# Reshaping a minibinder against a DUF1697 protein

A helical methionine, flanked by glycines, is the landmark of this site on a DUF1697 domain-containing protein from Rhodobacterales. Its side chain offers a nonpolar surface, while the backbone around it offers hydrogen-bond partners.

Target sequence: MMRWIVLLRAVNVGGHGKTPMAELRRALAEAGAQDVATYIQSGNIVMDHPAEDPDAVAAHVSDVIETQFGHRPPALAFTPSEIAAILEANPYSGPQAEYEPKFVTFHLFRAIPAPDAVEALSPRAYPGEEVTLGTQCLYHWPPKGMGVSKLAPIVPKALGVTTTARNLNSMQRILALA

Starting binder, 76 residues: MFEEIKQQVKDVAKDYGGKAKEFADFFIENLDEKDFDKLYEKLDELAENSDDQEKFSQLAMLLQYAEDEDFERKAQ

Modelled complex:
């Protein structure tokens, strides 16, 4: 049994139904997951599962959702150590930071992204908006907020890989739950 | 309530039309009720087969941020 954090590419064009978190927790437990918890409605799952391959864990969660609810959202799975490392590497934090945690956004991925992703995004940045490509995350600082960002909607296309986004507050609460 | 999130949704709505703007208006109008199931349901309804996938992705991020903010308030 290993602890897993599973993040749905939620609500982003979900289109065909919703996944009630209470029913999802029950369905995952019935399918062999242990100590299942969720954070808010947006598909943030923590659980114990015997698989050691994050892609297998993500596929298992997507399979359960498909069986129980009739749709198959993309999912990404991470260990708590991976999420902690992603948080530690965040360039938009620290004691001198004036980075609003609810604006700081983590665009998470597992597959190797397009090497020119930052170059593709940079022309869309408004003054002060920044991105930094890390190993499993594109870190995003939108100082005027997400609503005016021309970068945000095109990040998955620029990375060219399955991507899901969370803000800093969500990342910290998800890790604390794990 | 949720004034920062509502402003960001208004900013999105200035640049969008069609079903994405319709969702943005619904979001602003209904966010204070804190019925996130209702908001996610409406998002899914309007995003279905929409040409505005990128716009709905941005609105979905803002909805997630609003839900996180609501959780934080309740935890205090």

That methionine is the target's M146, and the binder approaches the site with helices 1, 3 and 4. All structures and outcomes here are computed, not measured, with binding judged from predicted interfaces. Each mutant is built on and compared with the reference, the best design so far.

## M61→F

What happens when M61, on binder helix 4, becomes aromatic?

Result: The modelled interface deteriorates. Like methionine, phenylalanine rests against target M146 and A165, and it adds A152. However, binder E4 and Q8 lose packing, and binder L62 shifts from target M146 to G147. The rigid ring may crowd a space that flexible methionine fits.

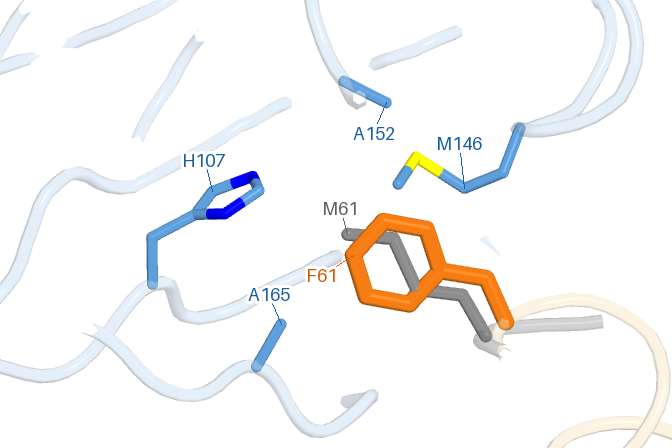
M61→F near target H107, M146, A152 and A165, with the old side chain gray, the new one orange and target residues blue. Only one of the repeated predictions is pictured each time, with dashes for its possible hydrogen bonds; the description keeps to bonds found in a majority of the models.

## E54→G

What does removing this helix 4 side chain do?

Result: The modelled interaction gets stronger. Glutamate lies against target P153, which glycine only grazes. Binder D37 gains contact with target K18, while binder Q58 loses its hydrogen bond to target G147. Perhaps a charged group beside nonpolar proline is a burden. This mutant becomes the reference.

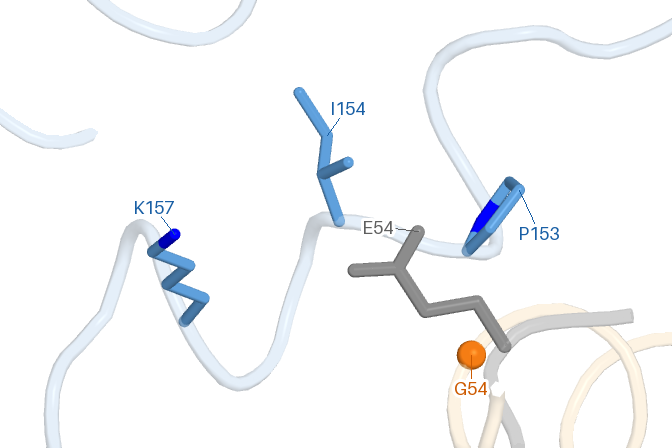
E54→G beside target P153, I154 and K157.

## E41→N

How does a shorter, neutral residue fare here on helix 3?

Result: The modelled interface holds steady. Glutamate skims target G14, G15 and K18, and asparagine skims G14 and G17. Such faint contact probably leaves little to gain or lose. The binder keeps E41.

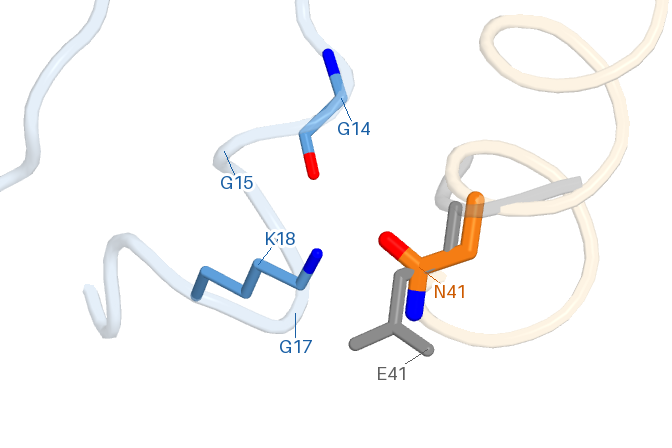
E41→N near target G14, G15, G17 and K18.

## Q58→N

What if this helix 4 amide is shortened by one carbon?

Result: The modelled interaction gets much weaker. Glutamine hydrogen-bonds to the backbone of target M146 and S149 and leans on A152 and P153. The mutant cannot be placed reliably, so its contacts are unknown, but asparagine may be too short to reach that backbone.

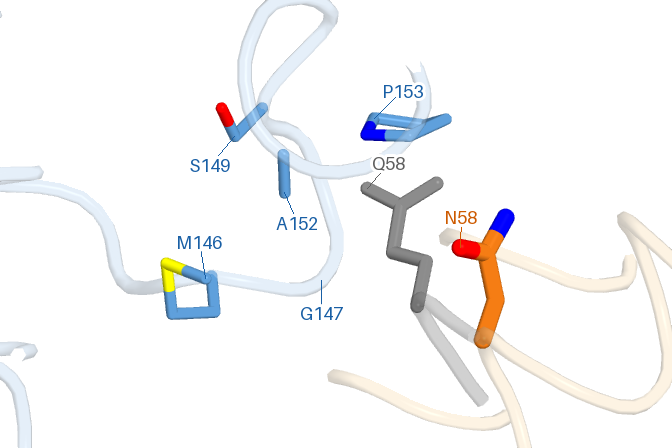
Q58→N with target M146, S149, A152 and P153.

## L62→I

Does the branching of this helix 4 side chain matter?

Result: The modelled interaction is essentially unchanged. Both isomers lie against target M146, suggesting that either supplies enough nonpolar surface. A new salt bridge between binder D68 and target R173 brings no net gain, and L62 stays.

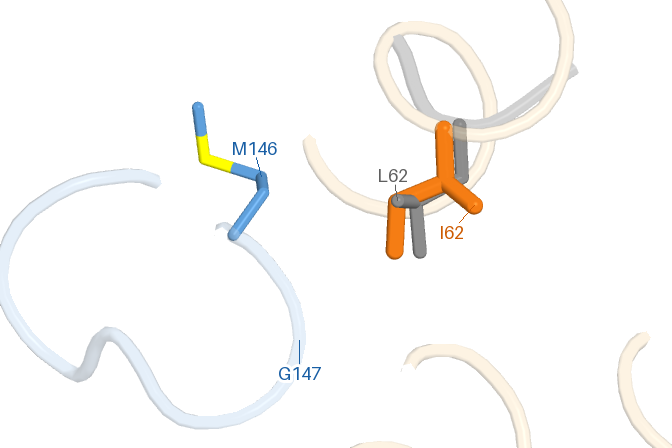
L62→I beside target M146 and G147.

## V12→R

What follows from a long, positive side chain on helix 1?

Result: The modelled interface deteriorates. V12 nestles against target G147, and their backbones share a hydrogen bond. Arginine touches G147 and V148 but loses that bond, and new hydrogen bonds from binder D37 and Q58 do not compensate. Compact valine may let the backbones approach more closely.

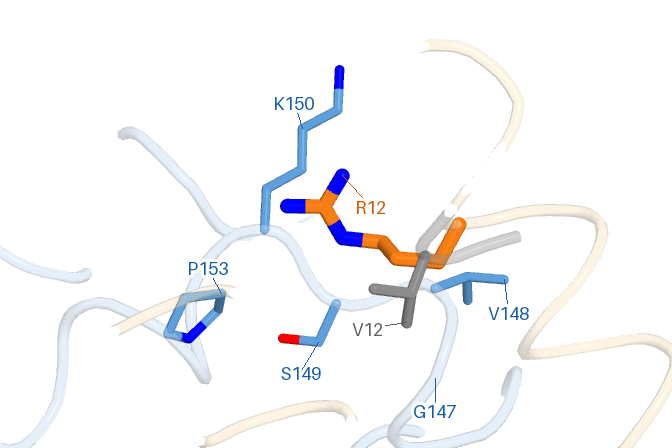
V12→R near target G147, V148 and K150.

## M61→W

How does tryptophan fare at this helix 4 position?

Result: The modelled interface deteriorates sharply. Methionine fits among target H107, M146 and A165, whereas the mutant has no dependable placement. Together with the phenylalanine mutant, this suggests that larger rings are increasingly hard to accommodate.

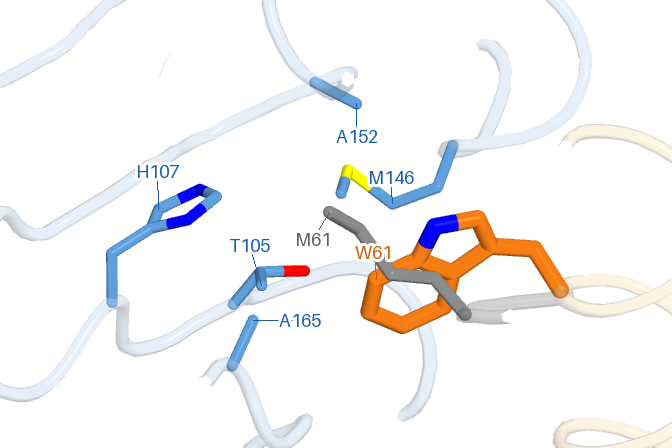
M61→W among target H107, M146 and A165.

## D44→N

What comes of neutralizing this helix 3 aspartate?

Result: The modelled interaction stays about level. Aspartate contacts target N12 and G15 and hydrogen-bonds to the G15 backbone, while asparagine only brushes that loop. Neither the charge nor the bond appears essential. D44 remains.

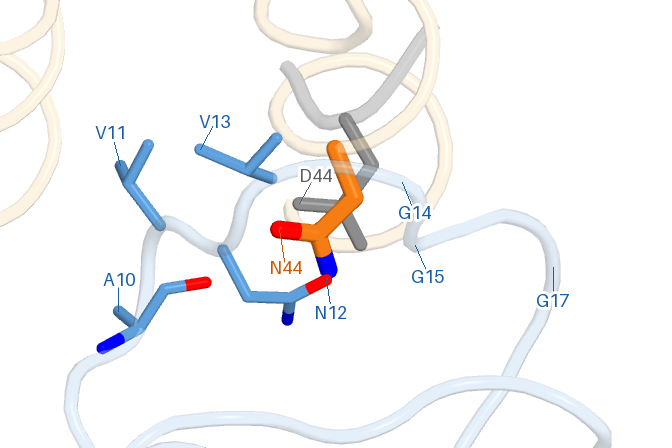
D44→N along the target loop containing N12, G15 and G17.

## Q58→E

What if position 58 on helix 4 keeps its length but becomes acidic?

Result: A much weaker modelled interaction follows, with no trustworthy binding geometry. Glutamine's amide can donate hydrogen bonds to the backbone of target M146 and S149, which charged glutamate cannot. Given the asparagine outcome, both reach and a donor group seem necessary.

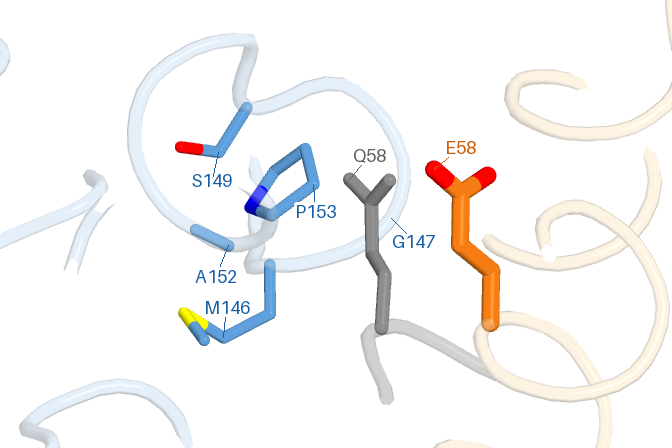
Q58→E with target M146, S149, A152 and P153.

## V12→Q

How does a neutral, polar residue do at this helix 1 position?

Result: The modelled interface deteriorates greatly. Glutamine still touches target G147 but, like arginine, loses the backbone hydrogen bond. Binder M61 and L62 also lose contact with target H107 and M146, respectively. Long polar side chains apparently disturb the close fit here, whether charged or not.

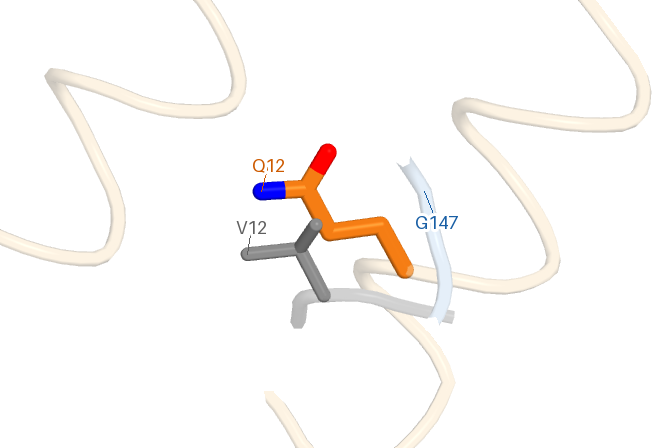
V12→Q beside target G147.

## D44→H

What does an imidazole ring do here on helix 3?

Result: The modelled interaction gets far weaker. Histidine still meets target G15 but gives up aspartate's hydrogen bond and N12 contact. Asparagine loses that bond harmlessly, so the cause may lie elsewhere: binder L62 parts from target M146, and binder Q64 loses its hydrogen bond to target A165.

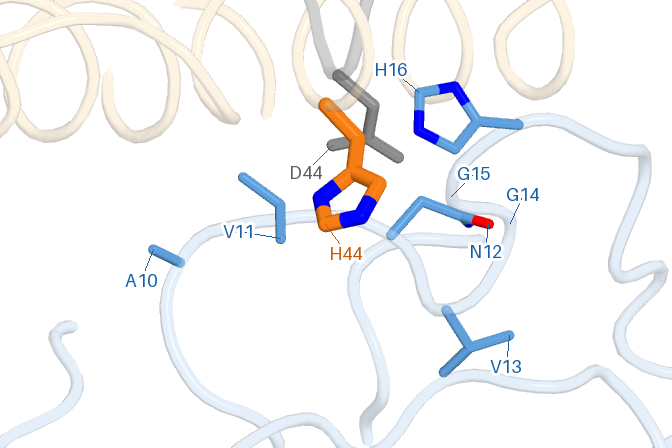
D44→H near target N12, G14 and G15.

## Y65→N

What happens when a small amide replaces this helix 4 ring?

Result: The modelled interface improves. Tyrosine hydrogen-bonds to target T105 and lies against M146 and N167. Asparagine leaves T105 and M146, but keeps the N167 contact and adds a hydrogen bond to it. Amides can pair well, and shedding bulk may ease the fit. The new reference carries G54 and N65.

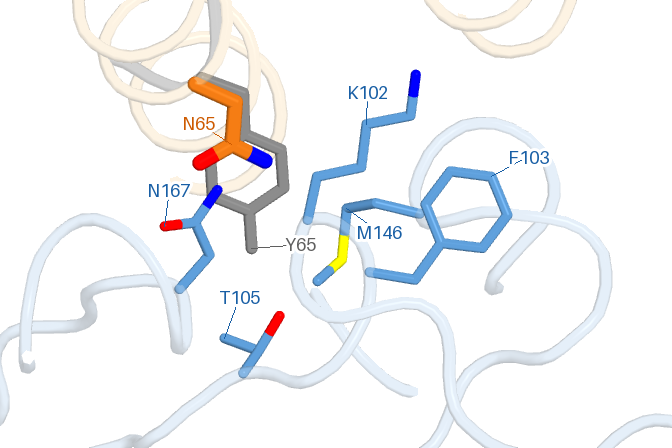
Y65→N among target T105, M146 and N167.

## E67→D

Does the length of this helix 4 acid matter?

Result: Little changes in the modelled interaction. Both acids rest on target I40 and Q41 and hydrogen-bond to the Q41 backbone, so either length seems sufficient. E67 is retained.

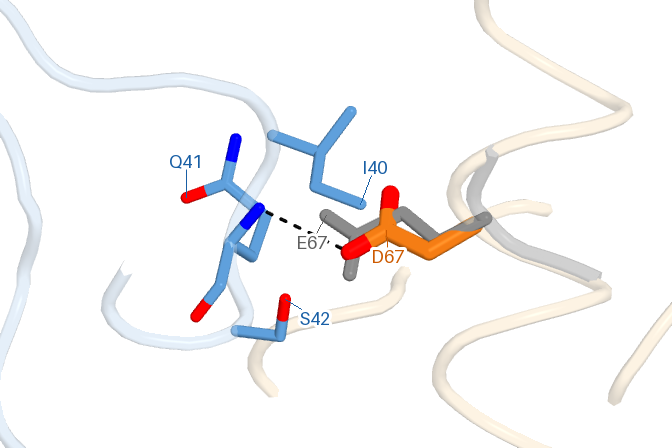
E67→D beside target I40, Q41 and S42.

## Q64→F

What if phenylalanine replaces this helix 4 amide?

Result: The modelled interface deteriorates severely. Glutamine hydrogen-bonds to target R166 and the A165 backbone. The ring can do neither and settles against V13, Q41 and S42 instead. Binder D15 also loses its salt bridge to target K150. Nonpolar contact seems a poor substitute for these polar links.

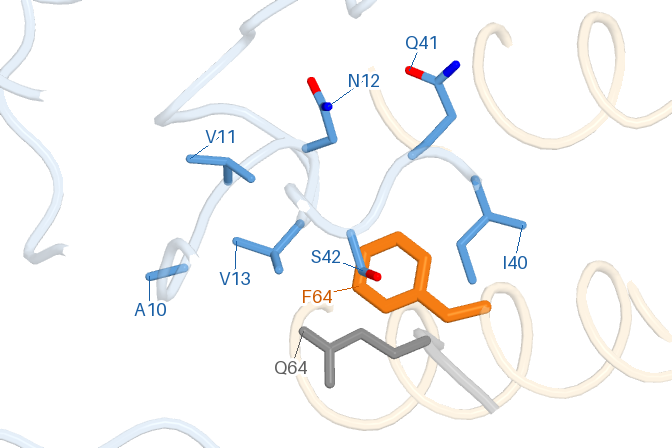
Q64→F near target V13, Q41 and S42.

## D44→L

How does a nonpolar side chain fare at this helix 3 position?

Result: The modelled interaction is about as strong as before. Leucine touches target G14 where aspartate touches G15. Since asparagine is also tolerated, histidine's difficulty may reflect ring shape more than polarity. The reference keeps D44.

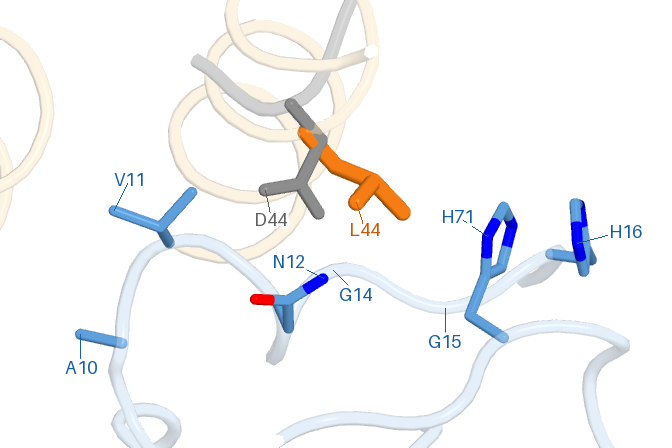
D44→L near target N12, G14 and G15.

## D37→G

What does deleting this helix 3 side chain do?

Result: The modelled interface neither improves nor deteriorates appreciably. Aspartate touches target K18, whereas glycine merely grazes target Q41. Despite the opposite charges, the lysine contact appears dispensable. D37 stays.

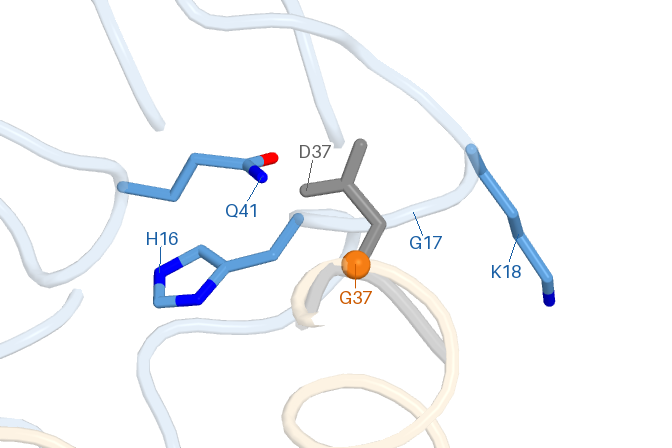
D37→G near target K18 and Q41.

## A60→F

What happens when this helix 4 alanine grows into a ring?

Result: The modelled interaction remains much the same. Alanine only skims target A10 and V11, while phenylalanine lies against A10 and S42, and binder Q64 gains a hydrogen bond to S42. There seems to be room for a ring but no net benefit, so A60 is kept.

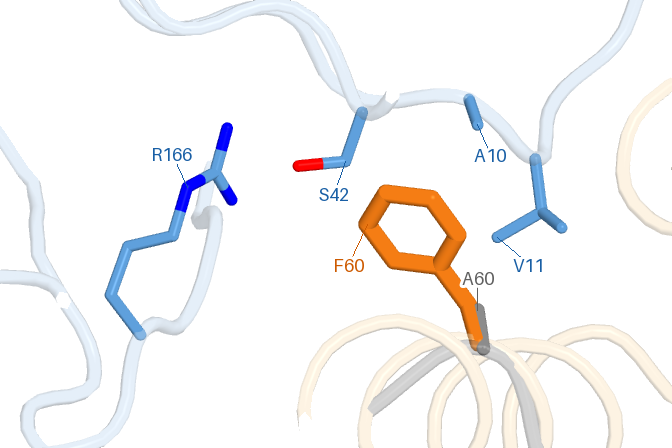
A60→F among target A10, V11 and S42.

## E54→G and Y65→N together

The best design carries these two mutations. Its modelled interface is confidently predicted and greatly improved over the start.

Final sequence: MFEEIKQQVKDVAKDYGGKAKEFADFFIENLDEKDFDKLYEKLDELAENSDDQGKFSQLAMLLQNAEDEDFERKAQ

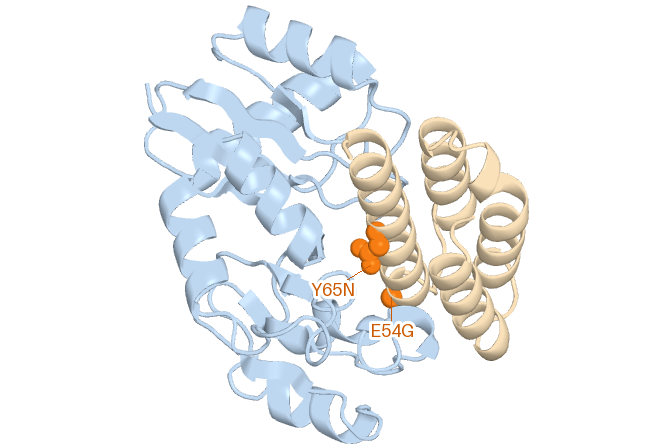
The final complex, with the target pale blue, the binder pale orange and the changes at positions 54 and 65 as orange spheres.

## What does this target want from a binder?

The predictions favor a close fit around target M146 and G147: compact valine at binder position 12, flexible methionine at 61, and leucine or isoleucine at 62. They favor glutamine at 58 to reach the target backbone at M146 and S149, and at 64 to bond with A165 and R166. Smaller residues do better at 54 and 65, with glycine beside target P153 and asparagine paired with target N167.

Either acid serves at 67. Binder Q8, D68 and F71 also contribute modelled contacts, though no mutant tests them. Positions 37, 41 and 60 accept the substitutions tried, and 44 accepts asparagine or leucine.

The predictions argue against aromatic rings at 61 or 64, histidine at 44, long polar side chains at 12, and a shorter or acidic residue at 58.